Antibody Fv variants against an Acinetobacter RidA family protein

The target was a RidA family protein from Acinetobacter: MTFSNPDIGYFEQDLFDAFSFSQIAETEHMVFFSGVAPLKGGLADLQLIGSNSSEQLSFVLDIIEKCLKHSNLEKKNIIAWTFYTTDIQEFAAKASPVLNQWLEGHKPTSTTVEVSGLIHPEQTIEITVTALRT

The starting Fv, with its heavy chain (HC) and light chain (LC) each numbered sequentially, was: VH: EVQLVQSGAEVKKPGESLKISCKGSGYTNIFDAIGWVRQMPGKGLEWMGDILIDFDAPYYSEKFKVQVTISADKSISTAYLQWSSLKASDTAMYYCAREKTGRHKYLDYWGQGTLVTVSS VL: DIVMTQTPLSLSVTPGQPASISCRSSQSLVDEYGYSFLHWYLQKPGQSPQLLIYEASNRFEGVPDRFSGSGSGTDFTLKISRVEAEDVGVYYCMQSFEREFTFGQGTKVEIK

The two are predicted to dock like this:
Amino acid sequence: MTFSNPDIGYFEQDLFDAFSFSQIAETEHMVFFSGVAPLKGGLADLQLIGSNSSEQLSFVLDIIEKCLKHSNLEKKNIIAWTFYTTDIQEFAAKASPVLNQWLEGHKPTSTTVEVSGLIHPEQTIEITVTALRT
Amino acid sequence: EVQLVQSGAEVKKPGESLKISCKGSGYTNIFDAIGWVRQMPGKGLEWMGDILIDFDAPYYSEKFKVQVTISADKSISTAYLQWSSLKASDTAMYYCAREKTGRHKYLDYWGQGTLVTVSS
Amino acid sequence: DIVMTQTPLSLSVTPGQPASISCRSSQSLVDEYGYSFLHWYLQKPGQSPQLLIYEASNRFEGVPDRFSGSGSGTDFTLKISRVEAEDVGVYYCMQSFEREFTFGQGTKVEIK
């Protein structure tokens, strides 16, 4: 089992240390990503990316794709993902075109829920991902 | 409502120590920082450094990193600016300001300022 | 450090007339996502600085619409469409592109 924090223009190591988490956990058959947020940088210079849910989603999908590449996986290896949003009506209205284009026909299992808050006050979305090697 | 309240004016002699405070209240996020800004008499604004109060994580401007200590007490949401040995050239107005976390940091809410006068 | 240069350093304006203040940086303040790390502040006589414009062009809450910001890259402008008596003070630009935040020298605006 391997845990890693790839250098992909996402979080710096001090953020992983401050909150005691890893970005990627890999086993022989399964790969797990920590929740991907529309944030980048370190503890002292954390930056929110995107002024709305659609822009935030686009960044999060970019980071997910880079995590997949780090693990030698593709989008079709995603078997399940969960969407956490602070505004489910806005997400439902704006996310479908972005997700449809990004997925290129792949249809992983999916859960979408509204939450009262995420770690950053202007963050509107976070996505957890489970992937399978084959 | 975001508010930053600074400690009162100080009159000191060269060589004395000093610790001034900035207490924050309102919508402070754990990733927001408290920055310190110096304004010498009749001069412009100089950023001195900042601190993430909840992490006690100071960062210093190169000009000021050996001149002052920045610290925090998270239990009372307070940042501090401290000198171990004041000089006459430390005479200035010192502001604290919130560095709002977001797409990038910027100073949005400012304290009222603390005037420090150092004279023999 | 990023050097911030303001012009003019002093401006005397007839009430009701427009004013324009320039801020130039020694390097680009725009990141790969298109965000401008340039902000404008006003310090009225005897007061703390107050935020006017953030991210080059966004007015902070409560700031009148006669204030506007523009620019990109290394060249930024603050405009006041009609100067009022309450607008007197010193205007500063500030960059937050690098962690060593730096201010311009200030532009003093007076009514003549």

All structures and binding effects described here were predicted by a model, and none was measured experimentally.

Round 1. Mutating HC F to Y at position 55, LC Y to F at position 33 and LC Y to R at position 35 was predicted to weaken binding greatly. HC F55 in CDR-H2 had rested against target F19 and L43. In CDR-L1, Y33 had contacted target K40, I49 and F59, and Y35 had hydrogen-bonded to the target G50 backbone. The variant could not be placed reliably, leaving the cause unclear.

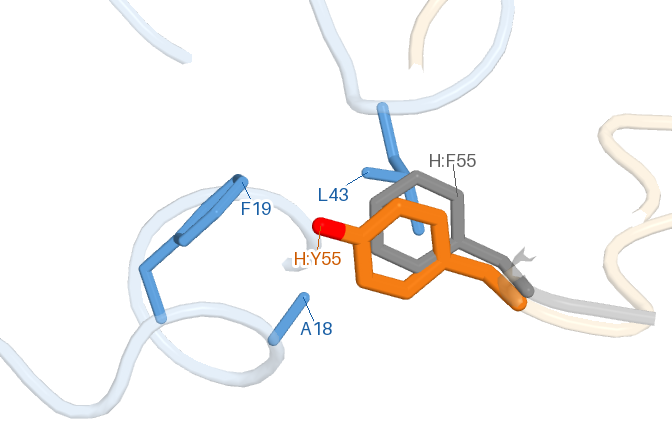
HC F to Y at position 55, with the old side chain gray, the new one orange and target A18, F19 and L43 blue. Only one of the repeated predictions is pictured each time, with dashes for its possible hydrogen bonds; the description keeps to bonds found in a majority of the models.

Round 2. HC L to A at position 52 with LC Y to F at position 33 was predicted to be harmless but no improvement, so the starting design stayed. In CDR-H2, leucine had packed against target L43 and A44, whereas alanine only grazed L43. LC F33, lacking the hydroxyl, kept target I49 and exchanged K40 and F59 for G50 and E55.

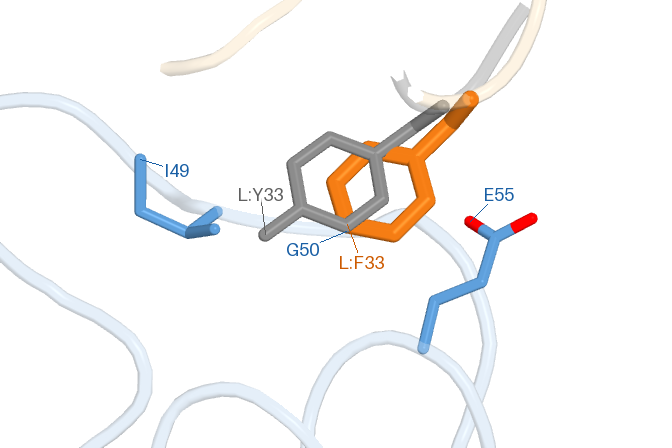
LC Y to F at position 33 near target I49, G50 and E55, with the old binder laid onto the new pose.

Round 3. HC N to V at position 29 and LC R to W at position 99 together ranked far lower than the start. N29 in CDR-H1 had touched target P121, and R99 in CDR-L3 had touched target A44. Both mutations put hydrophobic side chains in place of polar ones, but without a dependable model of the complex, neither could be singled out.

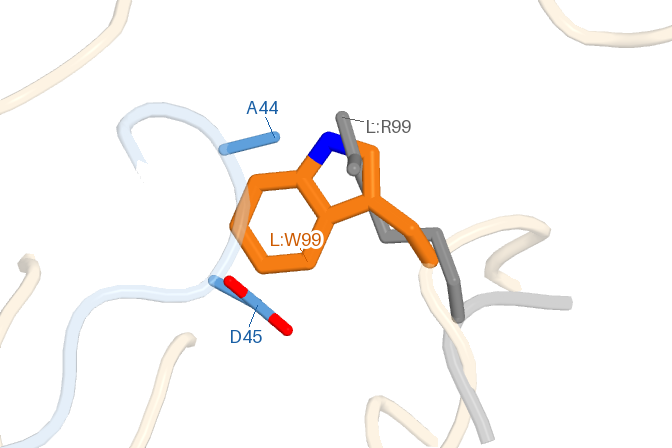
LC R to W at position 99, beside target A44 and D45.

Round 4. Changing HC N to L at position 29 and HC R to N at position 103 was expected to reduce affinity. Previously, HC N29 had met target P121, and R103 in CDR-H3 had made a backbone hydrogen bond to target Q47. The new pose was too uncertain to show what became of either contact.

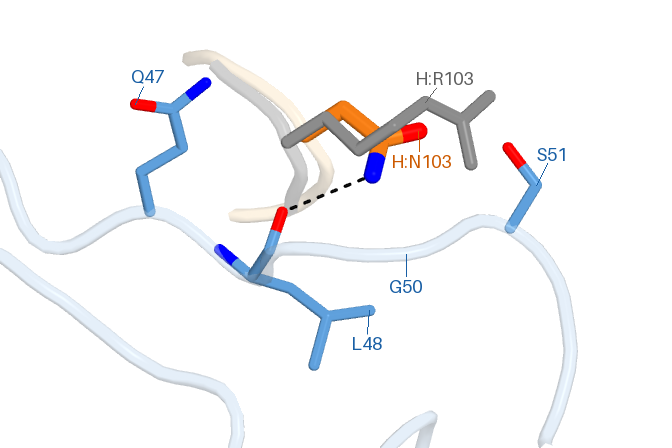
HC R to N at position 103, with target Q47, L48, G50 and S51.

Round 5. With HC L to V at position 52 and HC H to S at position 104, the Fv far outperformed the start in silico and became the best design so far. HC V52 only brushed target L43 and A44, and S104 in CDR-H3 gave up histidine's faint contact with target Q47. Elsewhere, HC N29 gained a hydrogen bond to target H120, HC I30 reached target I119, and HC T101 shifted its packing from target H120 to L46. The smaller side chains may have let neighboring loops settle better, since their own contacts did not explain the gain.

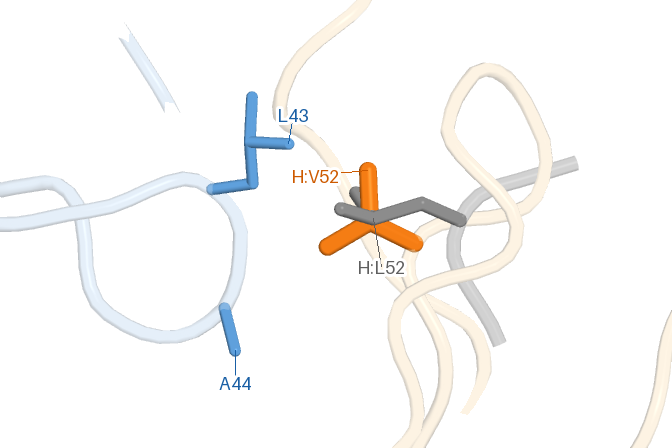
HC L to V at position 52, beside target L43 and A44.

Round 6. HC G to I at position 102 plus LC F to L at position 37 was predicted to be very harmful. G102 in CDR-H3 had formed a main-chain hydrogen bond with target L48, while isoleucine leaned on target E122 instead. LC position 37, in CDR-L1, lost a marginal contact with target Q47, and HC I30 left target F19 and I119. A branched residue may have fitted poorly where glycine had allowed a close approach.

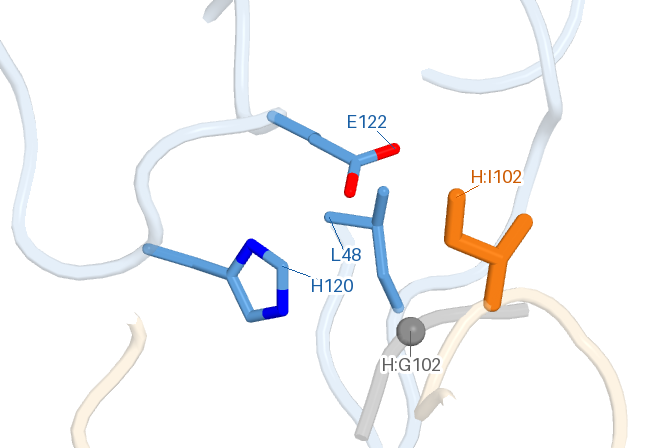
HC G to I at position 102, with target L48, H120 and E122.

Round 7. The pairing of LC Y to K at position 35 and LC R to K at position 99 ranked lower than the best design so far. LC Y35 had lain against target G50 and S51, hydrogen-bonding to their backbone and to E55, but lysine found no lasting contact there. LC K99 preserved arginine's hydrogen bond to the target A44 backbone, which made the missing tyrosine the likelier cause.

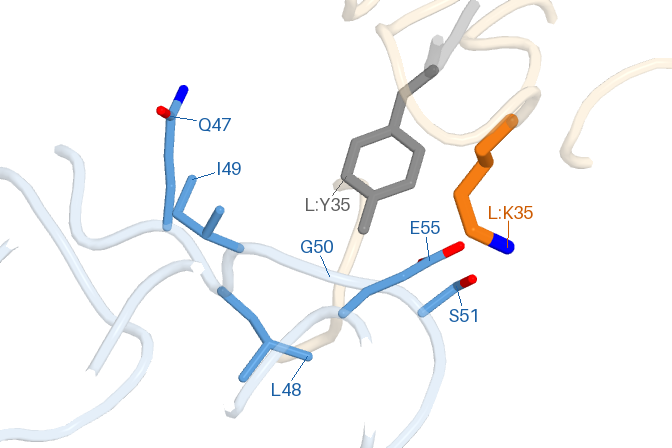
LC Y to K at position 35, with target Q47 through S51 and E55.

Round 8. HC F to Y at position 55 with LC Y to K at position 35 was expected to reduce affinity sharply. HC F55 had packed against target A18, F19 and L43, and LC Y35 had held target G50, S51 and E55. No trustworthy pose emerged. Forcing a hydroxyl into a nonpolar patch may have compounded the loss of the LC tyrosine.

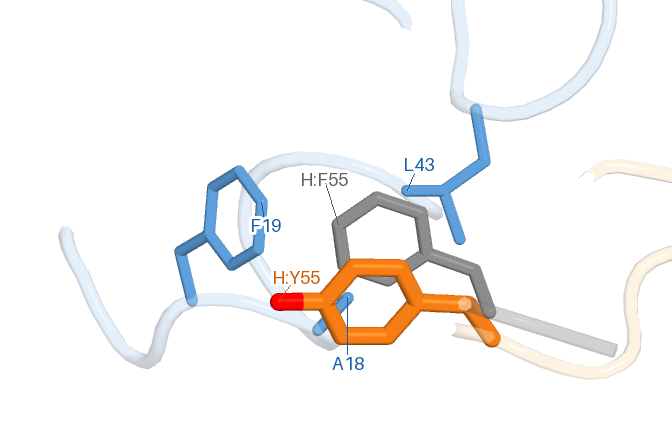
HC F to Y at position 55, near target A18, F19 and L43.

Round 9. Mutating HC T to N at position 101 and LC Y to F at position 33 was predicted to strengthen binding, and both were carried forward. In CDR-H3, N101 kept threonine's backbone hydrogen bond to target H120, added another to that residue, and replaced packing on target L46 with a hydrogen bond to its backbone. An amide, both donor and acceptor, is suited to such bridging. LC F33 extended the ring's contact from target I49 to G50 and E55, while HC G102 lost its bond to target L48. Because LC F33 had also appeared in the neutral round 2, asparagine seemed the likelier contributor, though it was never tested alone.

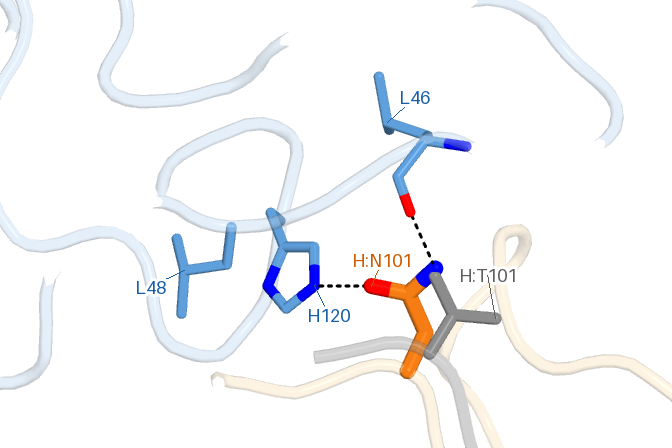
HC T to N at position 101, with target L46, L48 and H120.

Round 10. HC N to Y at position 101 and HC R to E at position 103 underperformed badly in silico. HC N101 had bridged target L46 and H120, and HC R103 had packed against and hydrogen-bonded to target S51. The bulky ring or the reversed charge may have disrupted CDR-H3, but the complex could not be modelled with confidence.

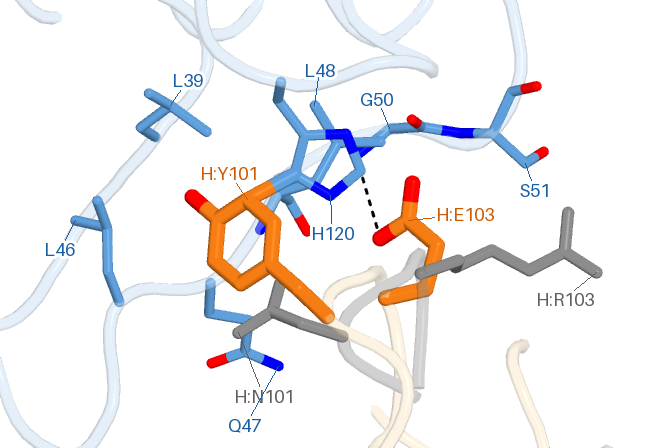
HC N to Y at position 101 and R to E at position 103, with target residues including L46, Q47, S51 and H120.

Round 11. A variant carrying HC F to I at position 55 and LC F to P at position 33 ranked far lower. HC I55 still reached target F19 and L43, whereas LC P33 lost the ring's hold on target I49, G50 and E55. That pointed toward proline, which can also distort a loop, without clearing isoleucine.

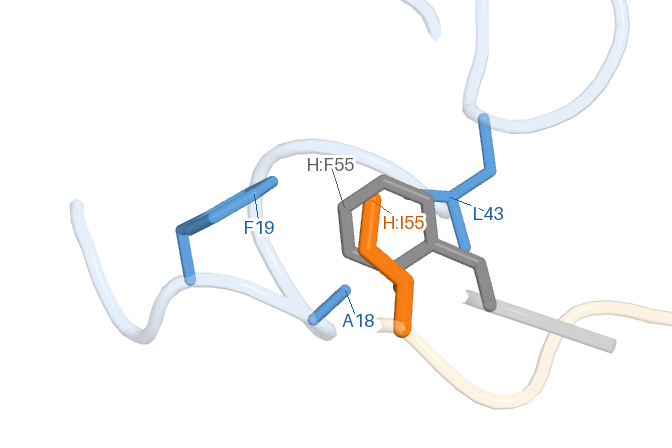
HC F to I at position 55, beside target A18, F19 and L43.

Round 12. Three HC mutations, I to L at position 30, F to T at position 55 and G to Y at position 102, were predicted to weaken binding substantially. L30 in CDR-H1 kept target F19 and added I119, but HC T55 retained only target L43, and HC F31 also left target F19. HC Y102 pressed on target E122, which lost its salt bridge to HC K100. Poorer coverage of target F19 and crowding in CDR-H3 were both plausible causes.

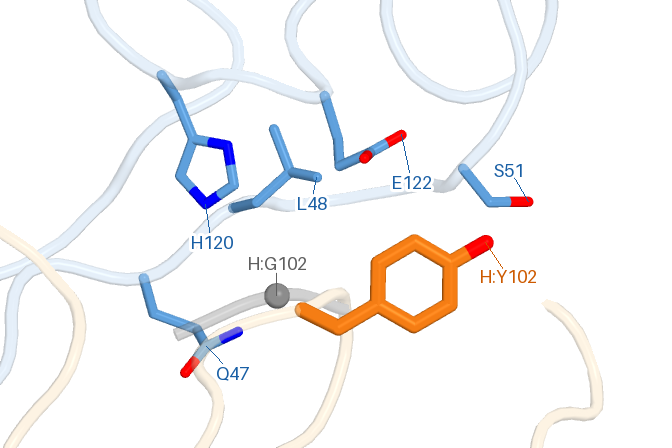
HC G to Y at position 102, with target Q47, L48, S51, H120 and E122.

Round 13. LC F to L at position 33 with LC R to M at position 99 was predicted to be harmful. Leucine only skimmed target I49, G50 and E55, which the broader ring had covered. Methionine packed against target D45 but could not supply arginine's hydrogen bond to the target A44 backbone. Either loss could have mattered.

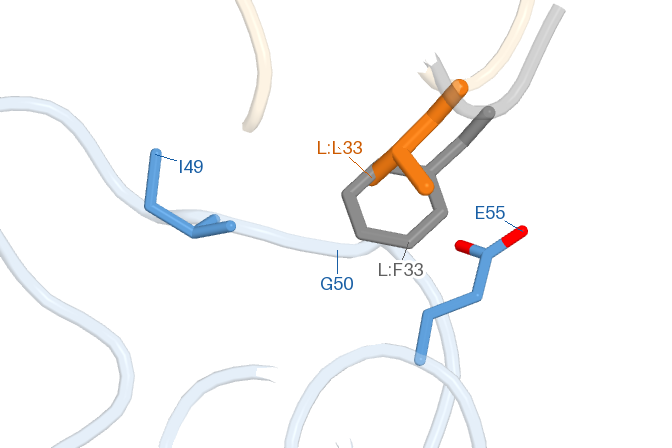
LC F to L at position 33, near target I49, G50 and E55.

Round 14. The HC mutations I to M at position 30, D to L at position 50 and E to V at position 99 were expected to enhance affinity and were kept. HC M30 touched target F19 more lightly than isoleucine had. Position 50 in CDR-H2 still only grazed target A44, and position 99 in CDR-H3 stayed out of steady contact. Elsewhere, HC V52 gained packing on target A44, and HC R103 and K105 gained hydrogen bonds to target Q47, although HC R103 left target S51 and the HC K100 salt bridge disappeared. Any benefit was probably indirect, perhaps from removing acidic groups near an acidic stretch of the target.

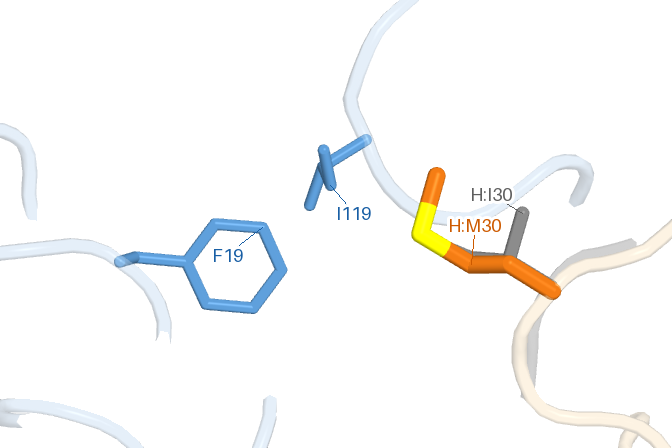
HC I to M at position 30, beside target F19 and I119.

The best design overall came from round 14 and ranked far higher than the start. It carried HC M30, L50, V52, V99, N101 and S104, plus LC F33: VH: EVQLVQSGAEVKKPGESLKISCKGSGYTNMFDAIGWVRQMPGKGLEWMGLIVIDFDAPYYSEKFKVQVTISADKSISTAYLQWSSLKASDTAMYYCARVKNGRSKYLDYWGQGTLVTVSS VL: DIVMTQTPLSLSVTPGQPASISCRSSQSLVDEFGYSFLHWYLQKPGQSPQLLIYEASNRFEGVPDRFSGSGSGTDFTLKISRVEAEDVGVYYCMQSFEREFTFGQGTKVEIK

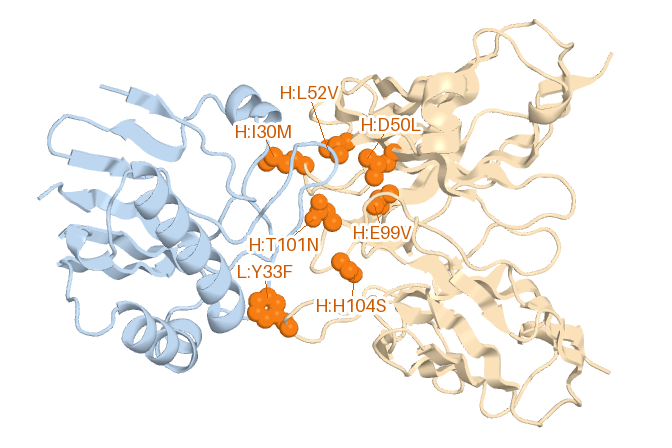
The final complex, with the target pale blue, the binder pale orange and side chains that differ from the start as orange spheres.

The predictions favored aromatic rings on two target patches: HC F31 and F55 around target F19, L43, L46 and I119, and LC F33 and Y35 along target I49 to S51 and E55. They also favored hydrogen bonding from CDR-H3, with N101 bridging target L46 and H120, and R103 and K105 engaging the target loop from D45 to Q47. LC R99 supplied a positive charge for target D45, and compact HC V52 and A57 suited target A44.

Lower-ranking variants carried hydroxyl-bearing residues at HC 55, bulk at HC 101 or 102, nonaromatic residues at LC 33 or 35, or replacements for HC N29, HC R103 or LC R99. The predictions argued for avoiding these, with the caution that every mutation was assessed alongside others.